The target, an Hfq-related RNA-binding protein from Cyanophyceae: MAEITIAIGNNKGKSSTSNEQMSELDVNLPSTRQTQGSIKDKIEVSIKLLTGDVFVGRIVWQDPECLFFTDANERKTLISRRAIAYIQYQ

The starting design, a minibinder of 75 residues: PSDEEIERKFKEAEEVVKGLPPEDQRLFKRFFKRPYLNAKRLGELETFGESIPDTLEVLRDLSEKLYEKLKKVFS

Modelled complex:
Amino acid sequence: MAEITIAIGNNKGKSSTSNEQMSELDVNLPSTRQTQGSIKDKIEVSIKLLTGDVFVGRIVWQDPECLFFTDANERKTLISRRAIAYIQYQ
Amino acid sequence: PSDEEIERKFKEAEEVVKGLPPEDQRLFKRFFKRPYLNAKRLGELETFGESIPDTLEVLRDLSEKLYEKLKKVFS
Repeated sequence: MAEITIAIGNNKGKSSTSNEQMSELDVNLPSTRQTQGSIKDKIEVSIKLLTGDVFVGRIVWQDPECLFFTDANERKTLISRRAIAYIQYQ
Repeated sequence: PSDEEIERKFKEAEEVVKGLPPEDQRLFKRFFKRPYLNAKRLGELETFGESIPDTLEVLRDLSEKLYEKLKKVFS
């Protein structure tokens, strides 16, 4: 049974029942291109969260709000970009 | 699979998901459609295709019904 962890920074108070519109990924940002390159080449990264937690593995895909991440044990984590302190590539 | 095959299967998935409850449609949009569209805008559909098994694994734990429908499309 695969372990699935979702790290999404949600407020408990349901304050914004927003429309289902989502921002678009800005494909011209250098950081978006760097991240996409790491996804394509399956580069190992370290992601440190503002909580101090550290994730080591690879980014599987990206969107404007999140990174979908998998580690060496195939544990899947959806990481909110707002929770990230920094990413170390390779 | 070619980019054309990935696009064809994605369109099939969209049609299949229309028959599911709204919650399953939201899960499909967040975990499957949005990554697909982002990858397409980046010219990286092959990379999206490689990600599908990982994404389906998460969807299986979130909605078995959605998982079974998408697994059939992308099998």

The site lay across the target's strands, where Val60, Trp61 and Phe68 formed a nonpolar patch bordered by Arg58, Asp63 and Lys76. It extended onto a target helix carrying Arg33, Gln36 and Ile39, and a loop carrying Leu25 and Val27. The binder met this surface with helices 2 and 3 and the loop between them. All structures and binding effects described here were computed, not measured. Each candidate was compared with its parent, the best design up to that point.

## Candidate 1: P35K

Pro35, in binder helix 2, rested against the target's Trp61. Modified through P35K, the binder fell in predicted affinity, and the parent was kept. The complex could not be modelled reliably, but a long, charged lysine may have fitted poorly where a compact ring had met the indole.

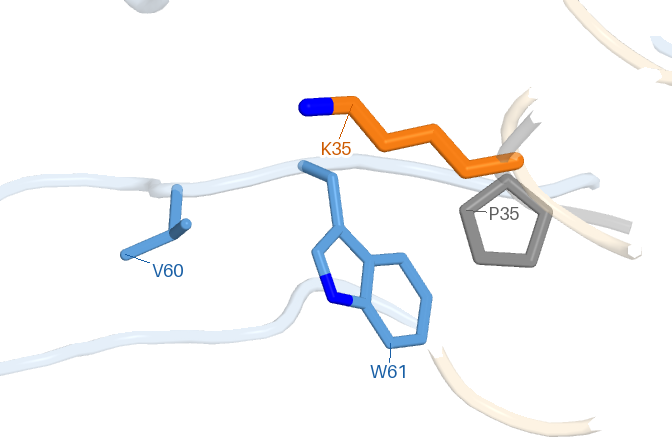
P35K is shown with the old side chain in gray, the new one in orange, and target Val60 and Trp61 in blue. Throughout, dashed lines are the polar contacts of just the one model drawn; a bond that most other predictions lack is treated as absent in the text.

## Candidate 2: R34N

Arg34 of binder helix 2 formed a salt bridge with target Asp63, hydrogen-bonded to the Ser23 backbone and touched Met22 and Pro64. Scoring R34N suggested better binding, and this candidate became the parent.

Asparagine only grazed target Met22, and binder Arg41 lost its contact with target Val27, so the contacts did not explain the gain. Possibly the arginine's interactions had not repaid the cost of immobilizing a long side chain.

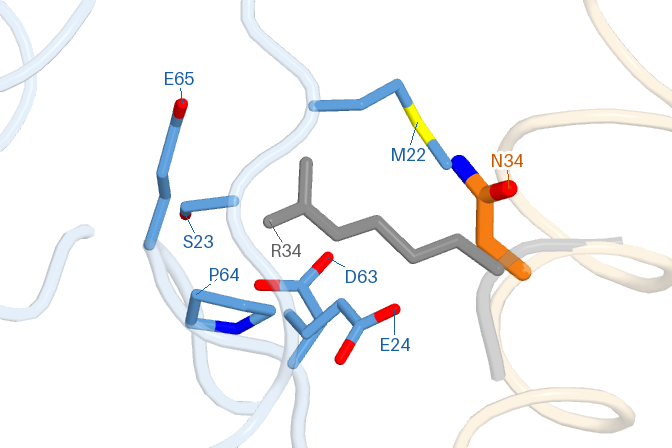
R34N is shown near target Met22, Ser23, Asp63 and Pro64.

## Candidate 3: S51L

Ser51, in binder helix 3, made glancing contact with target Val60 and Trp61. For S51L, the predicted outcome was a large loss of affinity, and the parent stood. No dependable model of the complex emerged. Although leucine suits nonpolar neighbors, there was probably too little room for it.

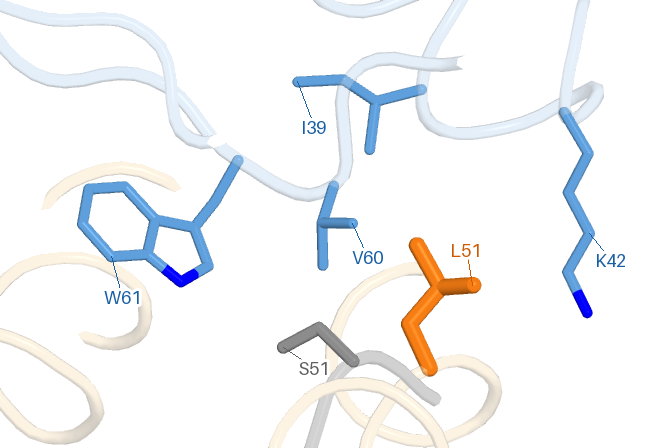
S51L is shown with target Ile39, Lys42, Val60 and Trp61.

## Candidate 4: P35F+R41F

Two phenylalanines entered binder helix 2, replacing Pro35, which lay on target Trp61, and Arg41, which lay against target Glu24. With P35F+R41F, computed affinity fell steeply, and neither edit was kept. The binder's placement was uncertain. Rigid rings could have crowded either position, but their effects could not be separated.

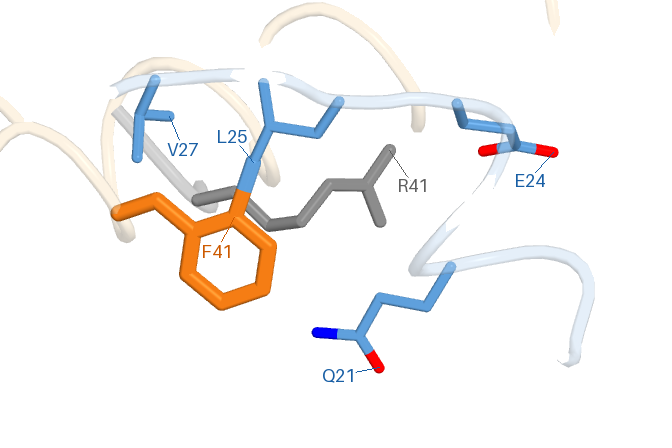
R41F is shown beside target Gln21, Glu24, Leu25 and Val27.

## Candidate 5: L42E

Leu42, late in binder helix 2, nestled among target Leu25, Val27 and Gln36. Evaluation of L42E predicted much poorer binding, leaving the parent in place. The new contacts could not be assigned with confidence. A carboxylate in this largely nonpolar setting would probably have shed water with little compensation.

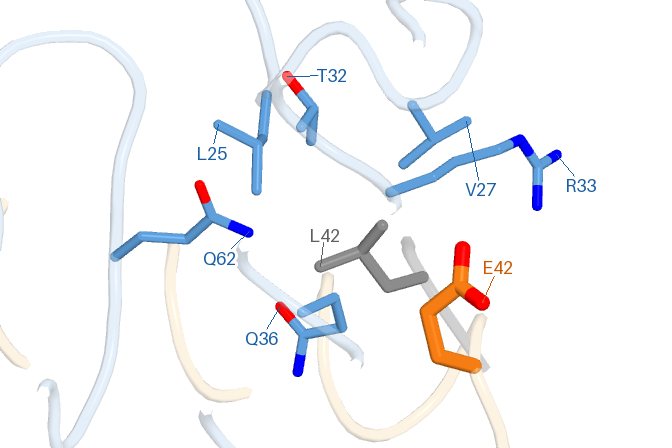
L42E is shown among target Leu25, Val27, Arg33 and Gln36.

## Candidate 6: P35Q

Glutamine replaced binder Pro35, the helix 2 residue lying on target Trp61. The prediction for P35Q was a loss of affinity, and the edit was dropped. Glutamine still lay against the tryptophan, so contact alone was evidently insufficient. Its longer, more flexible side chain may have matched the space less well.

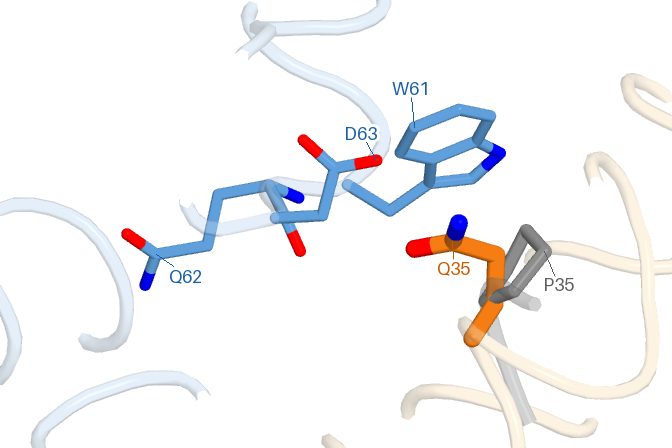
P35Q is shown next to target Trp61, Gln62 and Asp63.

## Candidate 7: T47F+E50R

In binder helix 3, Thr47 touched target Ile39, and Glu50 formed a salt bridge with target Lys42. Once the binder carried T47F+E50R, its expected affinity dropped sharply, and the parent was retained. No reliable arrangement was found. The bulkier ring, the positive charge facing a lysine, or both could have been responsible.

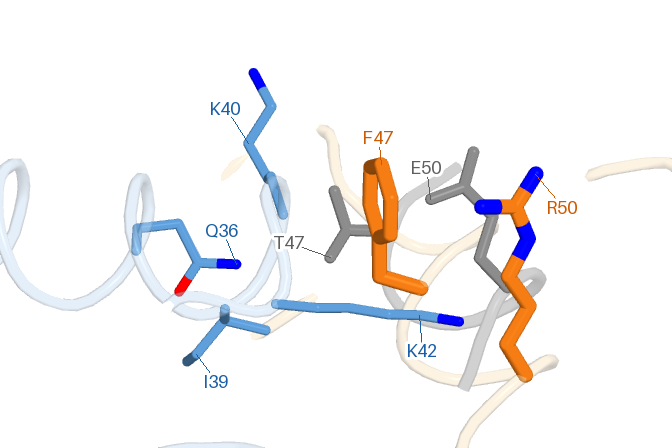
T47F+E50R is shown with target Gln36, Ile39, Lys40 and Lys42.

## Candidate 8: F31H

In the parent, Phe31 of binder helix 2 only brushed target Trp61. Scoring F31H suggested poorer binding, so phenylalanine stayed. The model was too uncertain to show why. Histidine is smaller and more polar, and may have weakened nonpolar packing at the interface or within the binder.

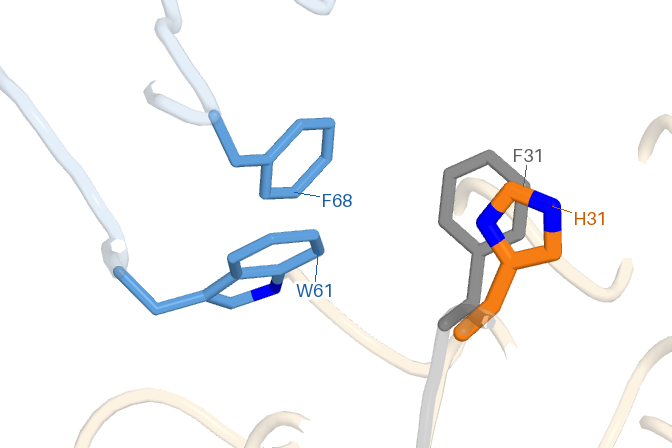
F31H is shown beside target Trp61 and Phe68.

## Candidate 9: P35A

Alanine took the place of binder Pro35, whose ring met target Trp61. For P35A, the predicted outcome was essentially no change in affinity, and the parent was kept.

Alanine preserved that contact. Binder Phe31 also settled against target Trp61 and Phe68, and binder Asn34 gained a hydrogen bond to target Asp63, without evident net benefit. Set beside lysine and glutamine, alanine implied that compactness mattered more than the proline ring itself.

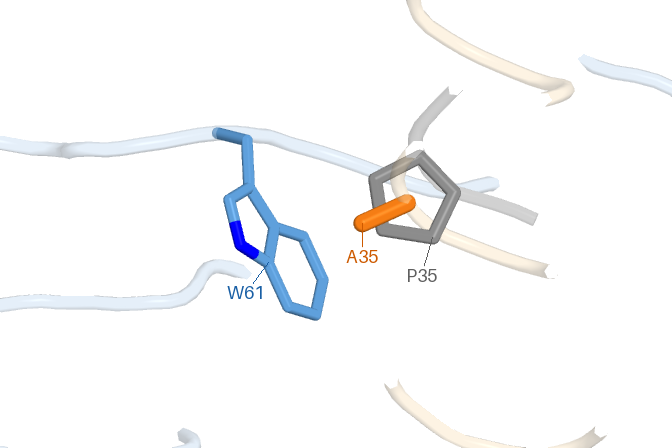
P35A is shown against target Trp61.

## Candidate 10: D54S

Asp54 of binder helix 3 formed salt bridges with target Arg58 and Lys76 and lay against Val60. The D54S edit lowered the binder's computed affinity and was not carried forward. Although no trustworthy complex was obtained, removing a negative charge from between two basic side chains was a plausible cause.

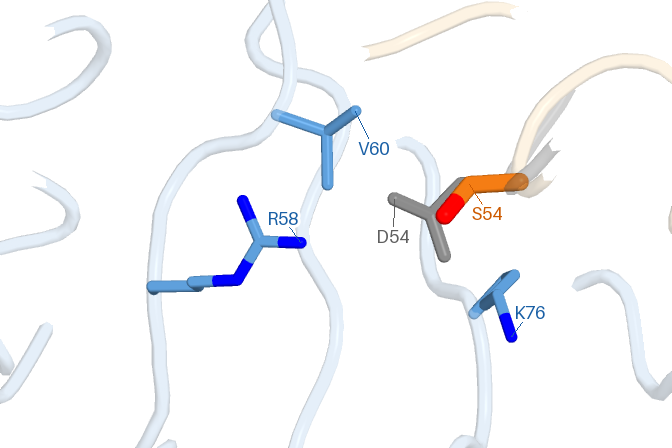
D54S is shown with target Arg58, Val60 and Lys76.

## Candidate 11: T55S

Thr55, in binder helix 3, made only light contact with target Trp61 and Phe68 in the parent. Evaluation of T55S predicted much better binding, and this candidate became the parent.

Serine hydrogen-bonded to target Trp61, as threonine had in the starting design. Binder Phe31 closed onto target Trp61 and Phe68, and binder Thr47 gained a hydrogen bond to target Gln36. Removing a methyl group while keeping the hydroxyl probably let the helices seat better on the aromatic patch.

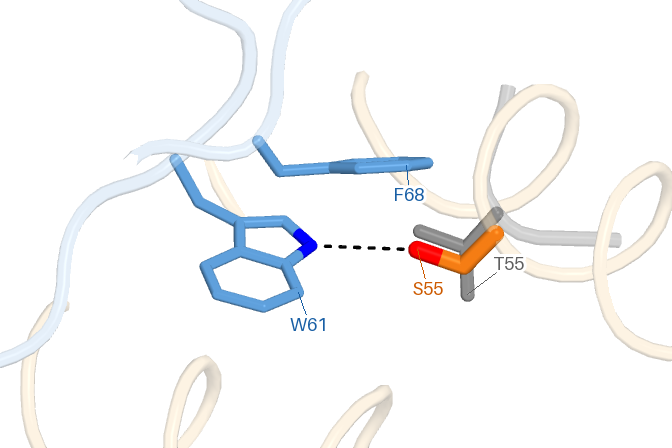
T55S is shown near target Trp61 and Phe68.

## Candidate 12: D54E+D61E

Two acidic residues in binder helix 3 were lengthened. Asp54 paired with target Arg58 and Lys76, touched Val60 and Phe68, and sat near the like-charged Glu74, whereas binder Asp61 had no consistent target contact. The prediction for D54E+D61E was a large loss of affinity, and the parent stood.

Binder Glu54 kept both salt bridges but left target Phe68, and binder Glu61 still had no steady partner. Binder Thr47 lost its contacts with target Gln36 and Lys40. The helix may have shifted, although neither edit could be blamed individually.

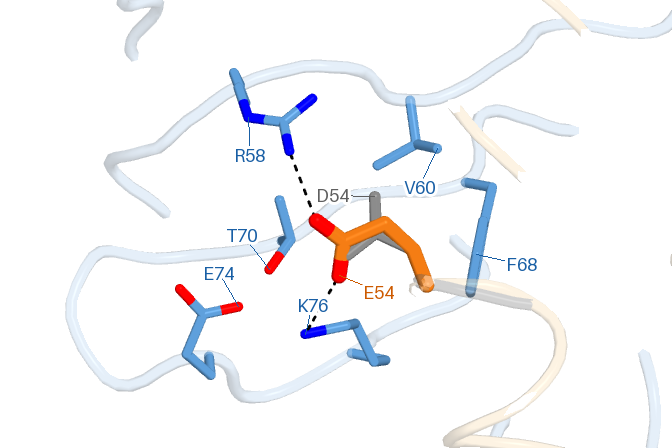
D54E is shown near target Arg58, Phe68, Glu74 and Lys76, with the old binder laid onto the new pose.

## Candidate 13: R41E

Arg41 of binder helix 2 formed a salt bridge with target Glu24 and a hydrogen bond to the Leu25 backbone. Modified through R41E, the binder fell greatly in predicted affinity, so arginine was retained.

Glutamate touched target Val27 but made neither polar interaction, and a new salt bridge from binder Arg30 to target Glu65 did not compensate. This acidic target loop apparently preferred a positively charged hydrogen-bond donor.

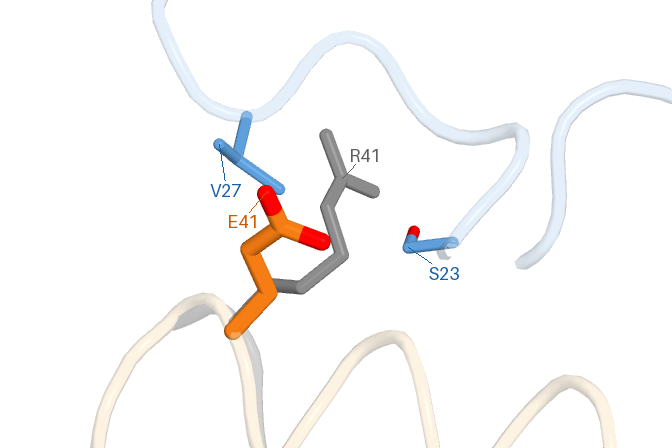
R41E is shown near target Ser23 and Val27, with the old binder superimposed on the new pose.

## Candidate 14: N38T+D54E

Asn38 of binder helix 2 touched target Leu25 and hydrogen-bonded to the Gln62 backbone, while Asp54 of helix 3 bridged target Arg58 and Lys76. Scoring N38T+D54E suggested better binding, and both edits passed into the new parent.

Binder Thr38 lay against target Gln62 and Asp63. Binder Glu54 kept the salt bridge to target Arg58 and touched Val60 and Lys76. Binder Asn34 and Leu42 gained contacts with target Asp63 and Thr32, respectively, while binder Thr47 lost its hydrogen bond to target Gln36. Binder Glu57 no longer sat near target Glu74, perhaps easing repulsion. Since D54E had fared poorly alongside D61E, its partner edit seemed to matter, but the gain could be credited only to the pair.

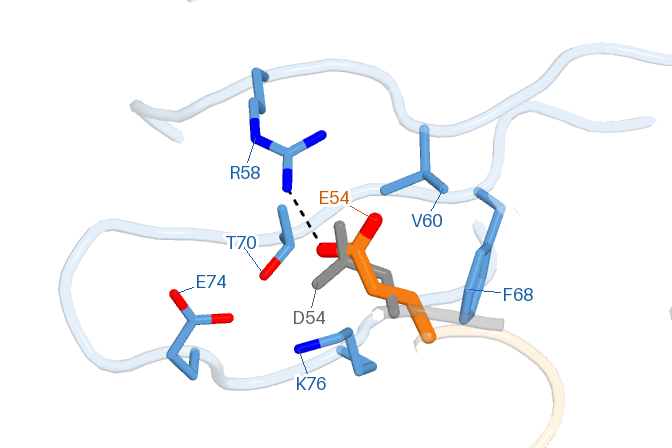
D54E is shown among target Arg58, Val60, Glu74 and Lys76.

## Candidate 15: P35L

Leucine replaced binder Pro35, which still rested on target Trp61. For P35L, the predicted outcome was a large loss of affinity, and proline stayed. The binder could not be placed with confidence. Because leucine is nonpolar, the result pointed to size as the main restriction here.

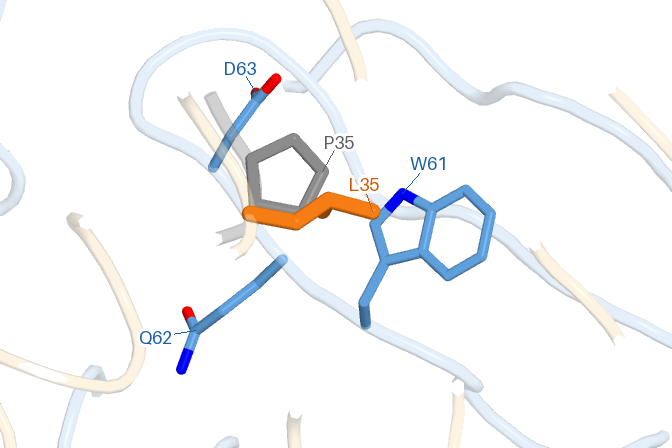
P35L is shown beside target Trp61, Gln62 and Asp63.

## Candidate 16: L42Y+E44Q

Binder Leu42 touched target Val27, Thr32, Arg33 and Gln36, and its backbone hydrogen-bonded to Arg33. Glu44, in the following binder loop, also touched target Gln36. With L42Y+E44Q, modelled affinity fell sharply, and the parent was kept.

Tyrosine retained leucine's neighbors but exchanged the hydrogen bond for one to the target's Val27 backbone. Glutamine hydrogen-bonded to target Gln36 and reached Lys40. Meanwhile, binder Thr38 moved from target Gln62 and Asp63 to Leu25, and binder Thr47 lost target Lys40. The pair may have made its local contacts at the expense of the wider fit.

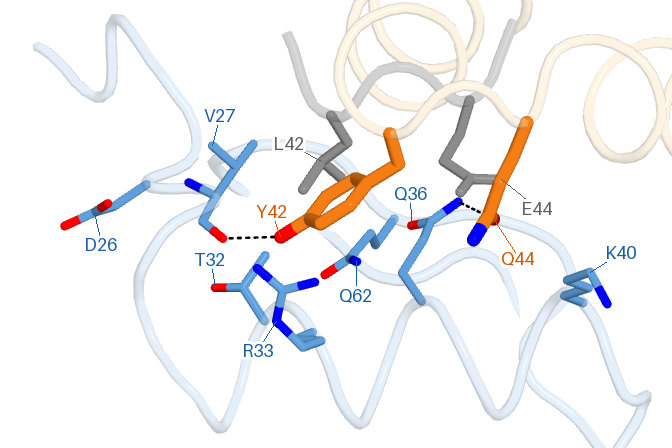
L42Y+E44Q is shown with target Val27, Thr32, Arg33, Gln36 and Lys40.

## Candidate 17: S51A

Alanine replaced Ser51 of binder helix 3, which skimmed target Val60 and Trp61. Evaluation of S51A predicted roughly unchanged binding, and the parent remained. Alanine made the same light contacts, although binder Thr47 lost touch with target Lys40. Taken with S51L, this suggested that the hydroxyl was dispensable but small size was important.

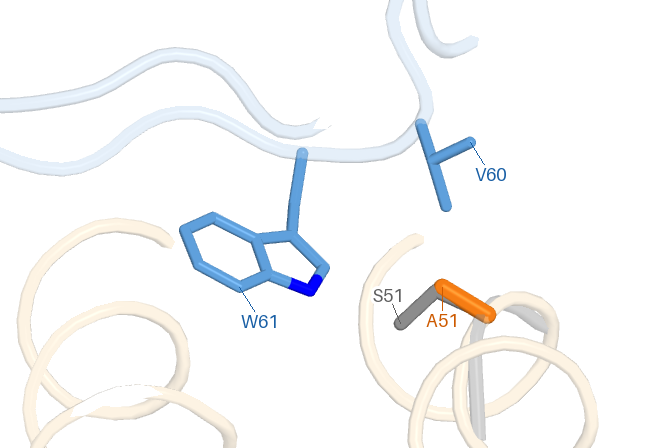
S51A is shown next to target Val60 and Trp61.

## The final design

The best design overall was candidate 14, which carried R34N+N38T+D54E+T55S and was predicted to bind far better than the starting design.

Its sequence: PSDEEIERKFKEAEEVVKGLPPEDQRLFKRFFKNPYLTAKRLGELETFGESIPESLEVLRDLSEKLYEKLKKVFS

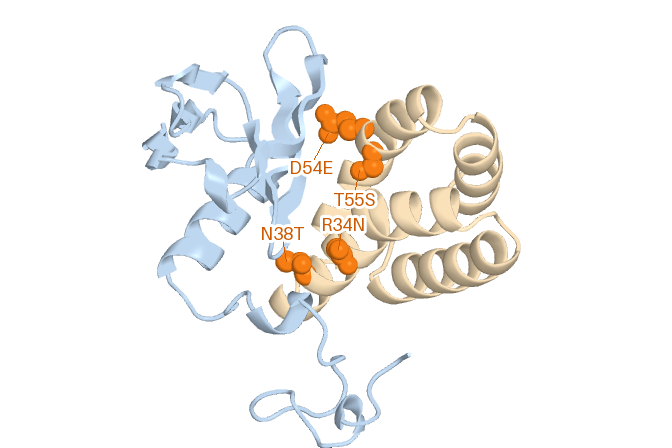
The final complex is shown with the target in pale blue, the binder in pale orange and the side chains that differ from the start as orange spheres.

The predictions favored a close fit around target Trp61 and Phe68. On the binder, this meant proline or alanine at position 35, serine or alanine at 51 and a hydrogen-bonding serine at 55, with Phe31 and Val58 supplying nonpolar cover. Binder Leu42 provided a second nonpolar contact beside target Val27, and binder Thr47 met target Ile39 and Lys40.

Around this center, the favored binder presented acidic residues at 50, 54 and 57 to target Lys42, Arg58 and Lys76, respectively, although position 57 was never varied. It also offered Arg41 to the backbone of target Leu25. Near target Asp63, asparagine was preferred to arginine at binder position 34, and Thr38 was favored in combination with Glu54.

The predictions argued against larger side chains at binder positions 35 and 51, acidic ones at 41 and 42, histidine at 31 and loss of the charge at 54. Paired edits that brought aromatic rings to 41, 42 or 47 were also disfavored. Throughout, a side chain's fit to the available space appeared to be a better guide than the extra contacts it could make.